# Fitting a nanobody to the helices of TnpV

The surface in question is a mostly helical patch of TnpV, a protein from a Clostridiaceae bacterium. It mixes oily and aromatic side chains with lysines and glutamates, and includes a little loop as well.

Target, possibly one domain of the full protein: MKTLFEESDGTYKTQNNYLISDLVLSTETELSLGKYAMIHRAYLEQHKRIVDNNLLASGKLDEYLYEIEQTALVKLKNITKQIAIKQGVTELLKVKDQIQWVRLINNIKNQAEEIIFSELIYK

Starting nanobody: DVQLVESGGGLVQAGGSLRVSCAASGRIDDVFNIGWFRQAPGKEREFVAAIEWSLGNTYYADSVKGRFTISRDSAKNTVYLQMNSLKPEDTAVYYCAAEDVFSIAPPSSPGAYDYWGQGTQVTVSS

This is the structural model for those sequences.
Amino acid sequence: MKTLFEESDGTYKTQNNYLISDLVLSTETELSLGKYAMIHRAYLEQHKRIVDNNLLASGKLDEYLYEIEQTALVKLKNITKQIAIKQGVTELLKVKDQIQWVRLINNIKNQAEEIIFSELIYK
Amino acid sequence: DVQLVESGGGLVQAGGSLRVSCAASGRIDDVFNIGWFRQAPGKEREFVAAIEWSLGNTYYADSVKGRFTISRDSAKNTVYLQMNSLKPEDTAVYYCAAEDVFSIAPPSSPGAYDYWGQGTQVTVSS
């Protein structure tokens, strides 16, 4: 789980000051989660309660959710590029017809996100 | 919106070192890469280095490999560019830029980056 301890763990604390505020500790935990990790956690709580409880009890929940977020971002990037290639959405199109490019890109974002939800987040 | 603020530029002798910083704020959840570009007078903006915000993978232009190191401090939402063995041709305004996850351009392309800082001047005297 190399990505969990890159820089996110200890450095969101208010200069690591434990003595004055409990709120600093809570805020740092929440700041390590991204959009897709939070949606996936909600799914686990509602539909996969044994999995959620096991991760929480073993202390591995944050590590797991961080990996989910990283996987989602990488897949989203790749899927967006793949769909753009198939639909002929290029940087050249952006120059020639910016309005059409924006419409196609927004549709691609929605498609890519639906795939991520289906394949990763709601599983 | 993502806001980017560069700092740490200055004047340094050839062969010396300098570290520039890029502090990011705002909606950083959607940021995939933060990169450094530079622009010398009369030249086009060129790619220097980039780091994947969540994954930590790094990319360097051939002209700076082995001399420059990009890193991040996610608790401070800051990206650093450590520049060693500086040469007069490294003189430029250094810009920090952020690429969102939905960009389809390569990370070495300025077109991949939607958010830009104001730049910080680095001058390497011979």
């Amino acid at each position: 789980m190399k990505t969990l301890f890159e820089e996110s763990d200890g450095t969101y604390k208010t200069q690591n000051n434990y003595l004055i505020s409990d709120l600093v500790l809570s805020t740092e935990t929440e700041l390590s989660l991204g959009k897709y990790a939070m949606i996936h956690r909600a799914y686990l709580e509602q539909h996969k309660r044994i999995v959620d409880n096991n991760l929480l009890a073993s202390g591995k929940l944050d590590e797991y959710l961080y990996e989910i977020e990283q996987t989602a971002l990488v897949k989203l990037k790749n899927i967006t590029k793949q769909i753009a290639i198939k639909q002929g959405v290029t940087e050249l199109l952006k120059v020639k017809d910016q309005i059409q490019w924006v419409r196609l890109i927004n549709n691609i974002k929605n498609q890519a996100e639906e795939i991520i939800f289906s394949e990763l987040i709601y599983k | 919106d993502v806001q980017l603020v560069e700092s740490g530029g200055g004047l340094v002798q050839a062969g010396g070192s300098l570290r520039v910083s890029c502090a990011a704020s705002g909606r950083i959840d959607d940021v995939f890469n933060i990169g450094w570009f530079r622009q010398a007078p009369g030249k086009e903006r060129e790619f220097v280095a980039a780091i994947e915000w969540s994954l930590g993978n790094t990319y360097y232009a051939d002209s700076v490999k082995g001399r420059f190191t990009i890193s991040r401090d996610s608790a401070k939402n800051t990206v650093y560019l450590q520049m060693n063995s500086l040469k007069p041709e490294d003189t430029a305004v250094y810009y920090c830029a952020a690429e969102d996850v939905f960009s389809i351009a390569p990370p070495s392309s300025p077109g991949a980056y939607d958010y830009w800082g104001q730049g910080t001047q680095v001058t390497v005297s011979s």

Every structure and effect on binding here is a computed best guess, and nothing has been measured. Numbering runs sequentially along each chain, without an antibody scheme. A script edits the nanobody's binding loops (CDR1, CDR2 and CDR3), and each candidate is compared with the current lead. The first lead is the starting design, which has no reliably predicted position on the target.

## 1. What does G56→V / D100→L / S103→Y do?

Result: The edits are expected to hurt. They add hydrophobic bulk to CDR2 and CDR3 and remove a negative charge, but neither design docks convincingly, so contacts offer no explanation.

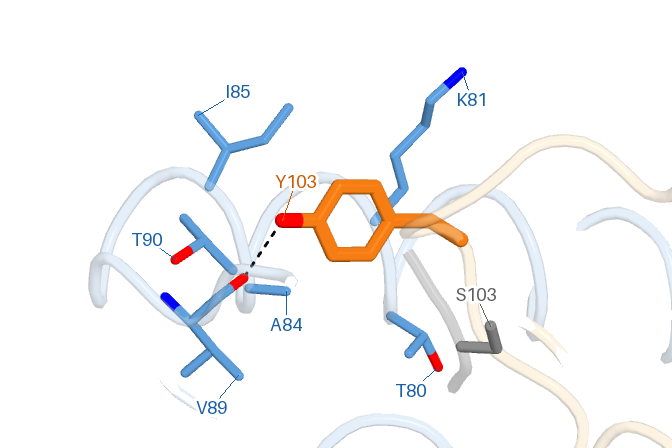
S103→Y near target T80, K81 and A84, with the old binder overlaid on the new pose; close-ups show old side chains in gray, new in orange and target residues in blue. Each close-up shows one of several predicted models, with close polar atoms joined by dashes; the text follows the consensus of the predictions, so the two can differ.

## 2. How about L55→H / G56→V / I104→A?

Result: This combination is expected to hurt. CDR2 becomes more polar at 55 and stiffer at 56, while CDR3 loses an oily side chain. The placement remains uncertain.

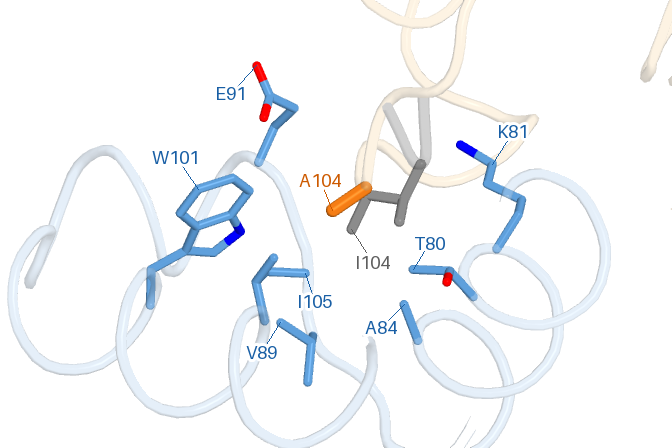
I104→A near target A84, V89 and I105.

## 3. What comes of F32→I / E99→D / D100→N?

Result: Expect these to hurt binding. CDR1 gives up an aromatic ring, and CDR3 has one acid shortened and another neutralized. There are still no dependable contacts to interpret.

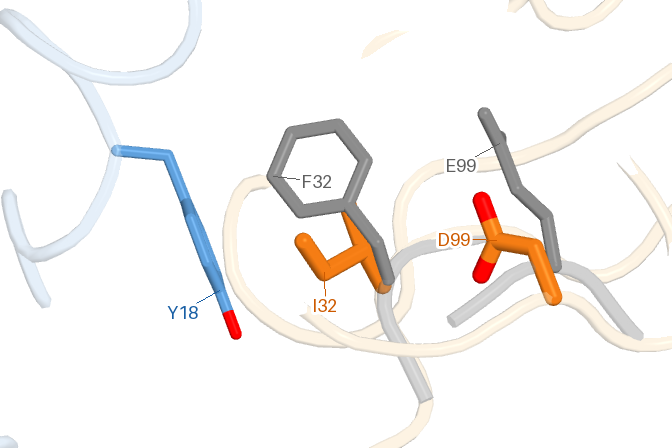
F32→I / E99→D with target Y18, the old binder overlaid on the new pose.

## 4. How does F32→G / L55→V / G56→P fare?

Result: It is expected to hurt. Glycine should loosen CDR1 and proline constrain CDR2, but the nanobody finds no clear site.

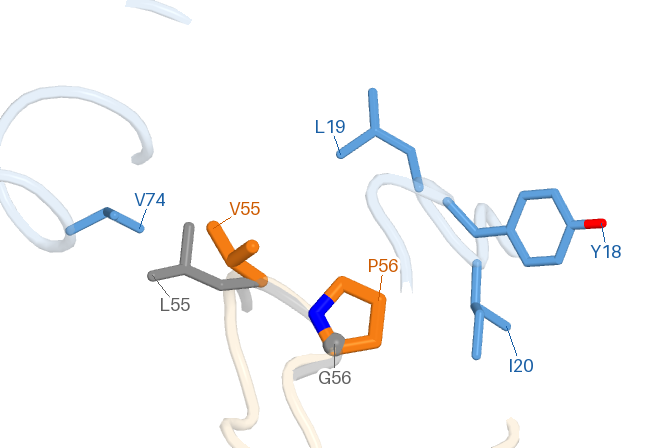
L55→V / G56→P near target Y18, L19, I20 and V74, the old binder overlaid on the new pose.

## 5. And F32→Y / L55→N / G56→E?

Result: The expected effect is to hurt binding. These edits make CDR1 and CDR2 more polar, without settling the nanobody anywhere.

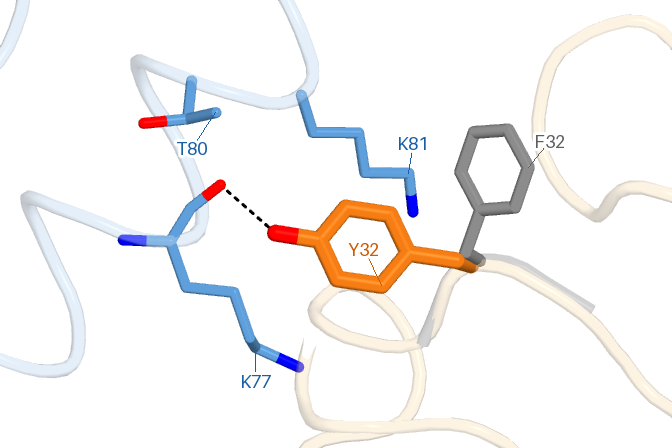
F32→Y near target K77, T80 and K81, the old binder overlaid on the new pose.

## 6. What happens with F102→Y / A105→K?

Result: The pair is expected to hurt. CDR3 gains a hydroxyl and a positive charge, but its position is too uncertain to say why that matters. The starting design is still the lead.

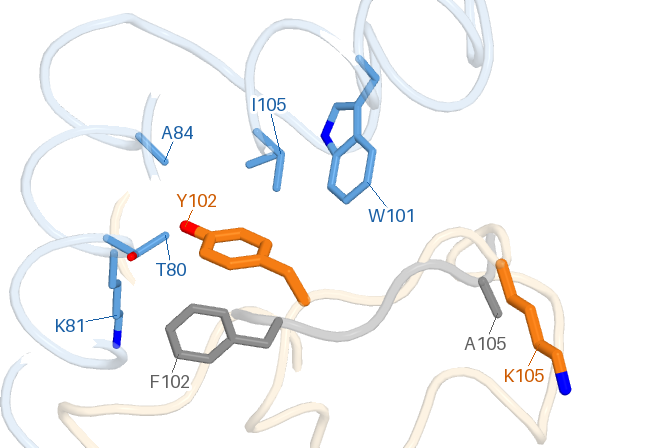
F102→Y / A105→K near target T80, A84 and W101, the old binder overlaid on the new pose.

## 7. What does D29→S / S54→G / G111→R change?

Result: These edits are expected to help, and all carry forward. The nanobody now has a credible position. In CDR2, the backbone of G54 hydrogen-bonds to target Y66, and in CDR3, R111 rests against target E91. S29, in CDR1, makes no consistent contact.

Glycine may let the loop approach the helix closely, and arginine suits an acidic neighbour. Because the edits arrive together, none can claim the credit alone.

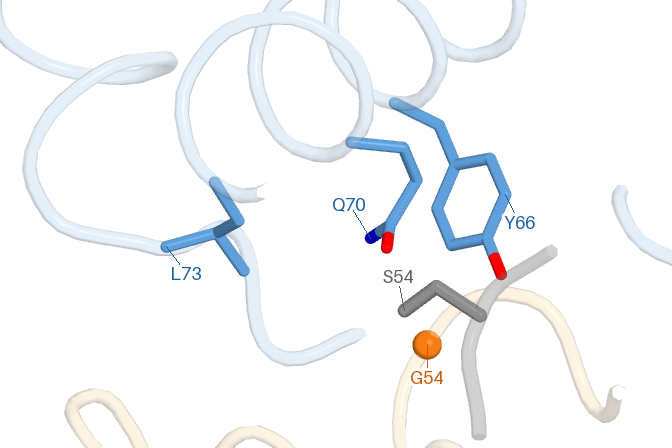
S54→G beside target Y66, Q70 and L73.

## 8. What about R27→G / D30→G?

Result: The pair is expected to help greatly, giving a new lead. Neither old CDR1 side chain held the target steadily. G27 doesn't either, and G30 only grazes target L73.

The larger changes are elsewhere. Binder S29 gains a hydrogen bond to the backbone of target K35, and binder V101 settles against target K77, although binder D100 loses its backbone hydrogen bond to that lysine. A leaner, more flexible CDR1 may let the loops seat better.

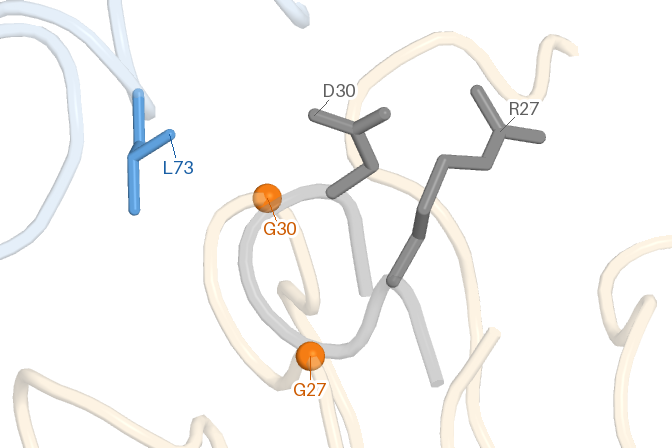
R27→G / D30→G with target L73.

## 9. Where does G30→T / F32→R lead?

Result: It is expected to hurt badly, and the docking becomes unreliable. In the current lead, F32 of CDR1 covers target L73, V74 and K77. Arginine would put a positive charge on that oily patch, beside a lysine, while threonine may crowd the spot where G30 brushes L73. Either could be responsible.

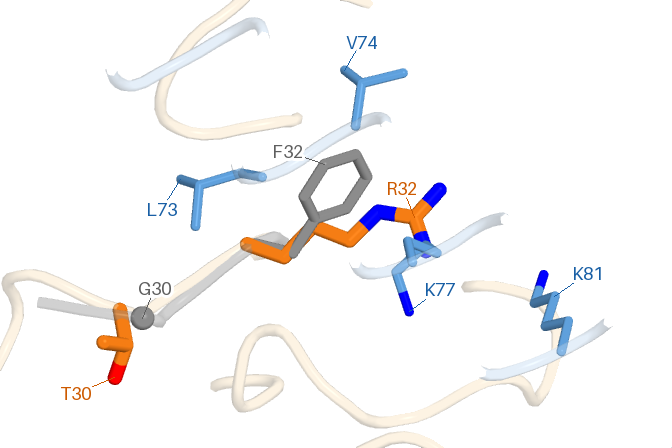
G30→T / F32→R near target L73, V74 and K77, the variant overlaid on the earlier design's pose.

## 10. What is the effect of L55→T / R111→H?

Result: Binding is expected to stay about the same, so the lead stands. L55 lies against target Q70, whereas the smaller threonine just reaches target V74. R111 both contacts target E91 and forms a salt bridge with it, while histidine only skims it.

Binder D100 regains its backbone bond to target K77, which may compensate. Neither the leucine nor the salt bridge appears indispensable.

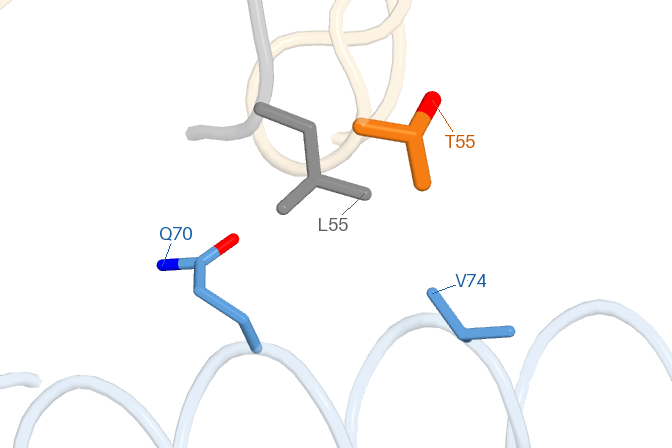
L55→T beside target Q70 and V74.

## 11. How does G30→S / F102→L / S103→G turn out?

Result: Expect it to hurt severely, with no trustworthy placement left. The lead's F102 nestles among target L76, T80, K109 and E113, and the backbone of S103 hydrogen-bonds to target K77.

Leucine is oily but lacks the ring's broad face, and glycine may loosen the backbone that makes the bond. G30, next to target L73, changes too, so the cause is not isolated.

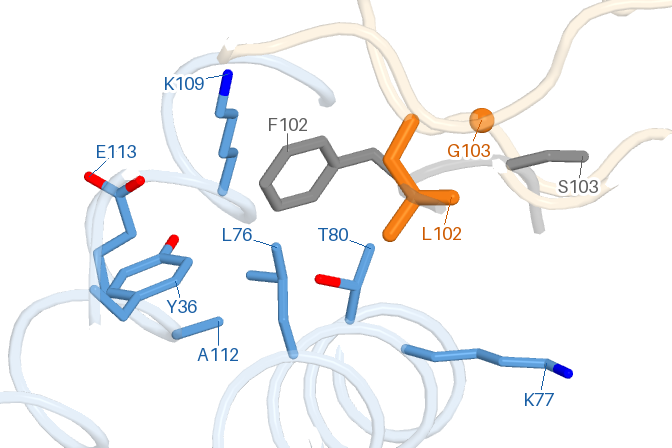
F102→L / S103→G near target L76, K77, T80, K109 and E113.

## 12. What follows from F102→D / I104→R?

Result: These are expected to hurt a great deal, and the nanobody loses its defined position. Both replace hydrophobic CDR3 side chains with charges. Aspartate would leave the F102 site underfilled and sit near target E113. Arginine seems a poor match for target A84, the small nonpolar residue that I104 leans on.

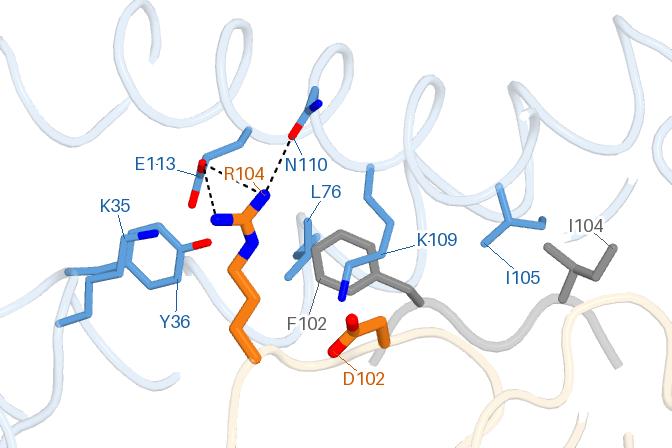
F102→D / I104→R near target L76, I105, K109 and E113.

## 13. What does G54→S / D100→R / R111→G bring?

Result: The trio is expected to hurt heavily, leaving no clear binding geometry. It reverses the earlier edits at 54 and 111, which contact target Y66 and E91 in the lead. It also swaps D100, lightly touching target K77, for a positive residue that could repel the lysine.

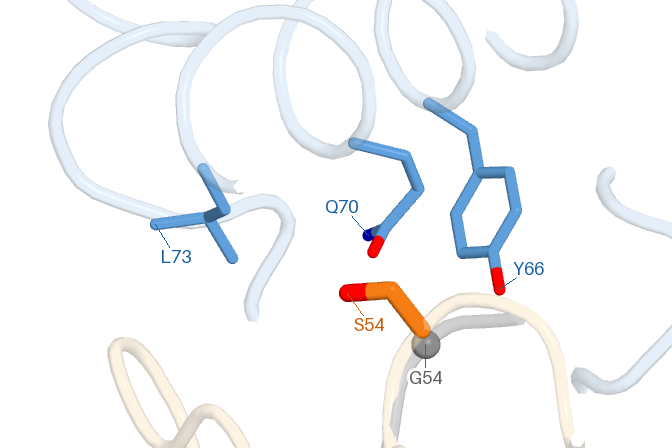
G54→S near target Y66, Q70 and L73, the variant overlaid on the earlier design's pose.

## 14. How about G54→A / V101→A / R111→S?

Result: This set is expected to hurt sharply. A54 contacts target Q70, but the backbone bond to Y66 is gone. V101 had spanned target L73, L76 and K77, with a backbone hydrogen bond to K77, and alanine keeps only L76. S111 trades the salt bridge with target E91 for a hydrogen bond.

Since candidate 10 tolerates losing that salt bridge, the changes at 54 and 101 are the likelier causes.

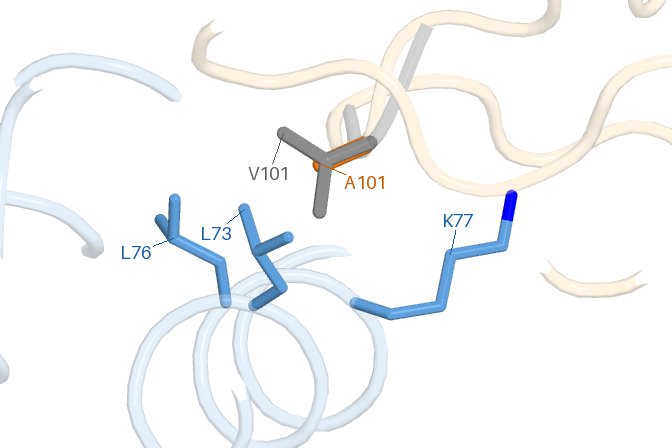
V101→A beside target L73, L76 and K77.

## 15. What comes of I28→L / A105→P?

Result: They are expected to help, and both join the lead. Neither isoleucine nor leucine at CDR1 position 28 holds the target steadily. In CDR3, P105 lightly touches target E91, where alanine had no lasting contact, and binder D100 recovers its backbone bond to target K77.

Proline may stabilize a useful loop shape, though these small contact changes don't fully explain the gain.

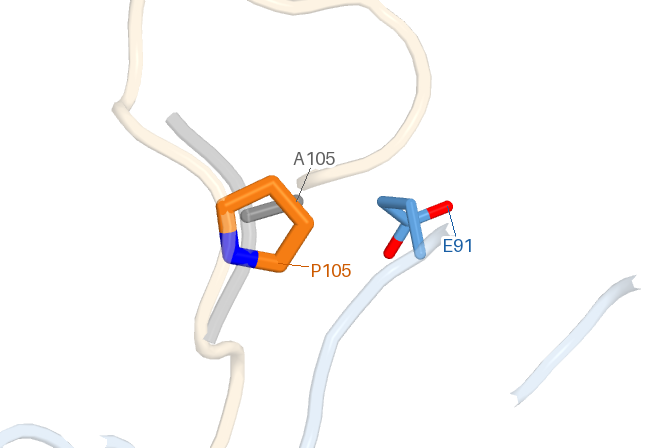
A105→P beside target E91.

## 16. What happens with G54→L / I104→Y?

Result: The pair is expected to hurt substantially. L54 keeps the backbone bond to target Y66 and adds packing against E69, Q70 and L73. Y104 retains isoleucine's contacts with target A84 and I105, reaches V89, T90 and W101, and hydrogen-bonds to E91 and W101.

However, the nanobody shifts, and binder D100 and V101 both lose their backbone bonds to target K77. The added bulk probably displaces CDR3, at a cost the new contacts cannot repay.

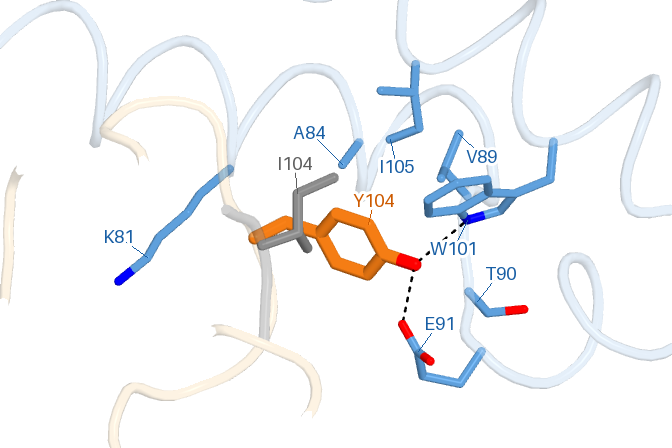
I104→Y among target A84, V89, E91, W101 and I105.

## What this target wants

The best design is candidate 15, which carries R27→G / I28→L / D29→S / D30→G / S54→G / A105→P / G111→R. It is predicted to bind far better than the start, with moderate confidence in the interface.

Final nanobody: DVQLVESGGGLVQAGGSLRVSCAASGGLSGVFNIGWFRQAPGKEREFVAAIEWGLGNTYYADSVKGRFTISRDSAKNTVYLQMNSLKPEDTAVYYCAAEDVFSIPPPSSPRAYDYWGQGTQVTVSS

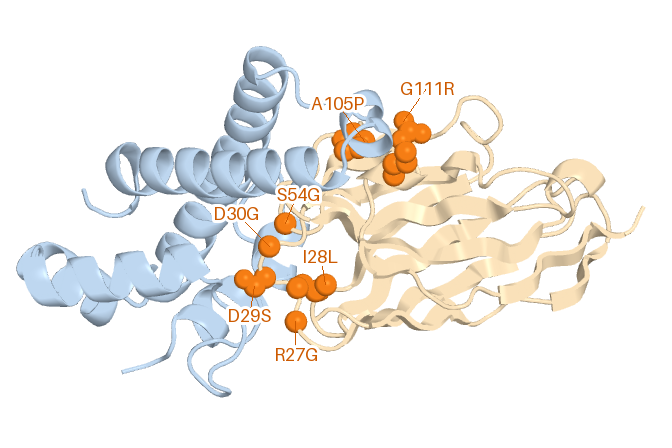
The final complex, with the target in pale blue, the binder in pale orange and side chains that differ from the start as orange spheres.

The predictions favor a CDR3 arranged around target K77. Binder E99 supplies an acid for a salt bridge, and D100, V101 and S103 form backbone hydrogen bonds to the same lysine.

Hydrophobic side chains surround this centre. The models favor aromatic F32 over target L73, V74 and K77, branched V101 against L73, L76 and K77, and aromatic F102 among L76, T80, K109 and E113. Medium-sized I104 suits target A84 and I105.

At the edges, they favor glycine at binder 54, bonding to target Y66, along with a glycine-rich CDR1 and proline at 105. Binder L55 on target Q70 and R111 on target E91 look more replaceable.

Every candidate combines edits, so these preferences are inferences. They argue against placing charges at binder 32, 102 or 104, shrinking 101 or 102, and adding bulk that pulls the CDR3 backbone away from target K77.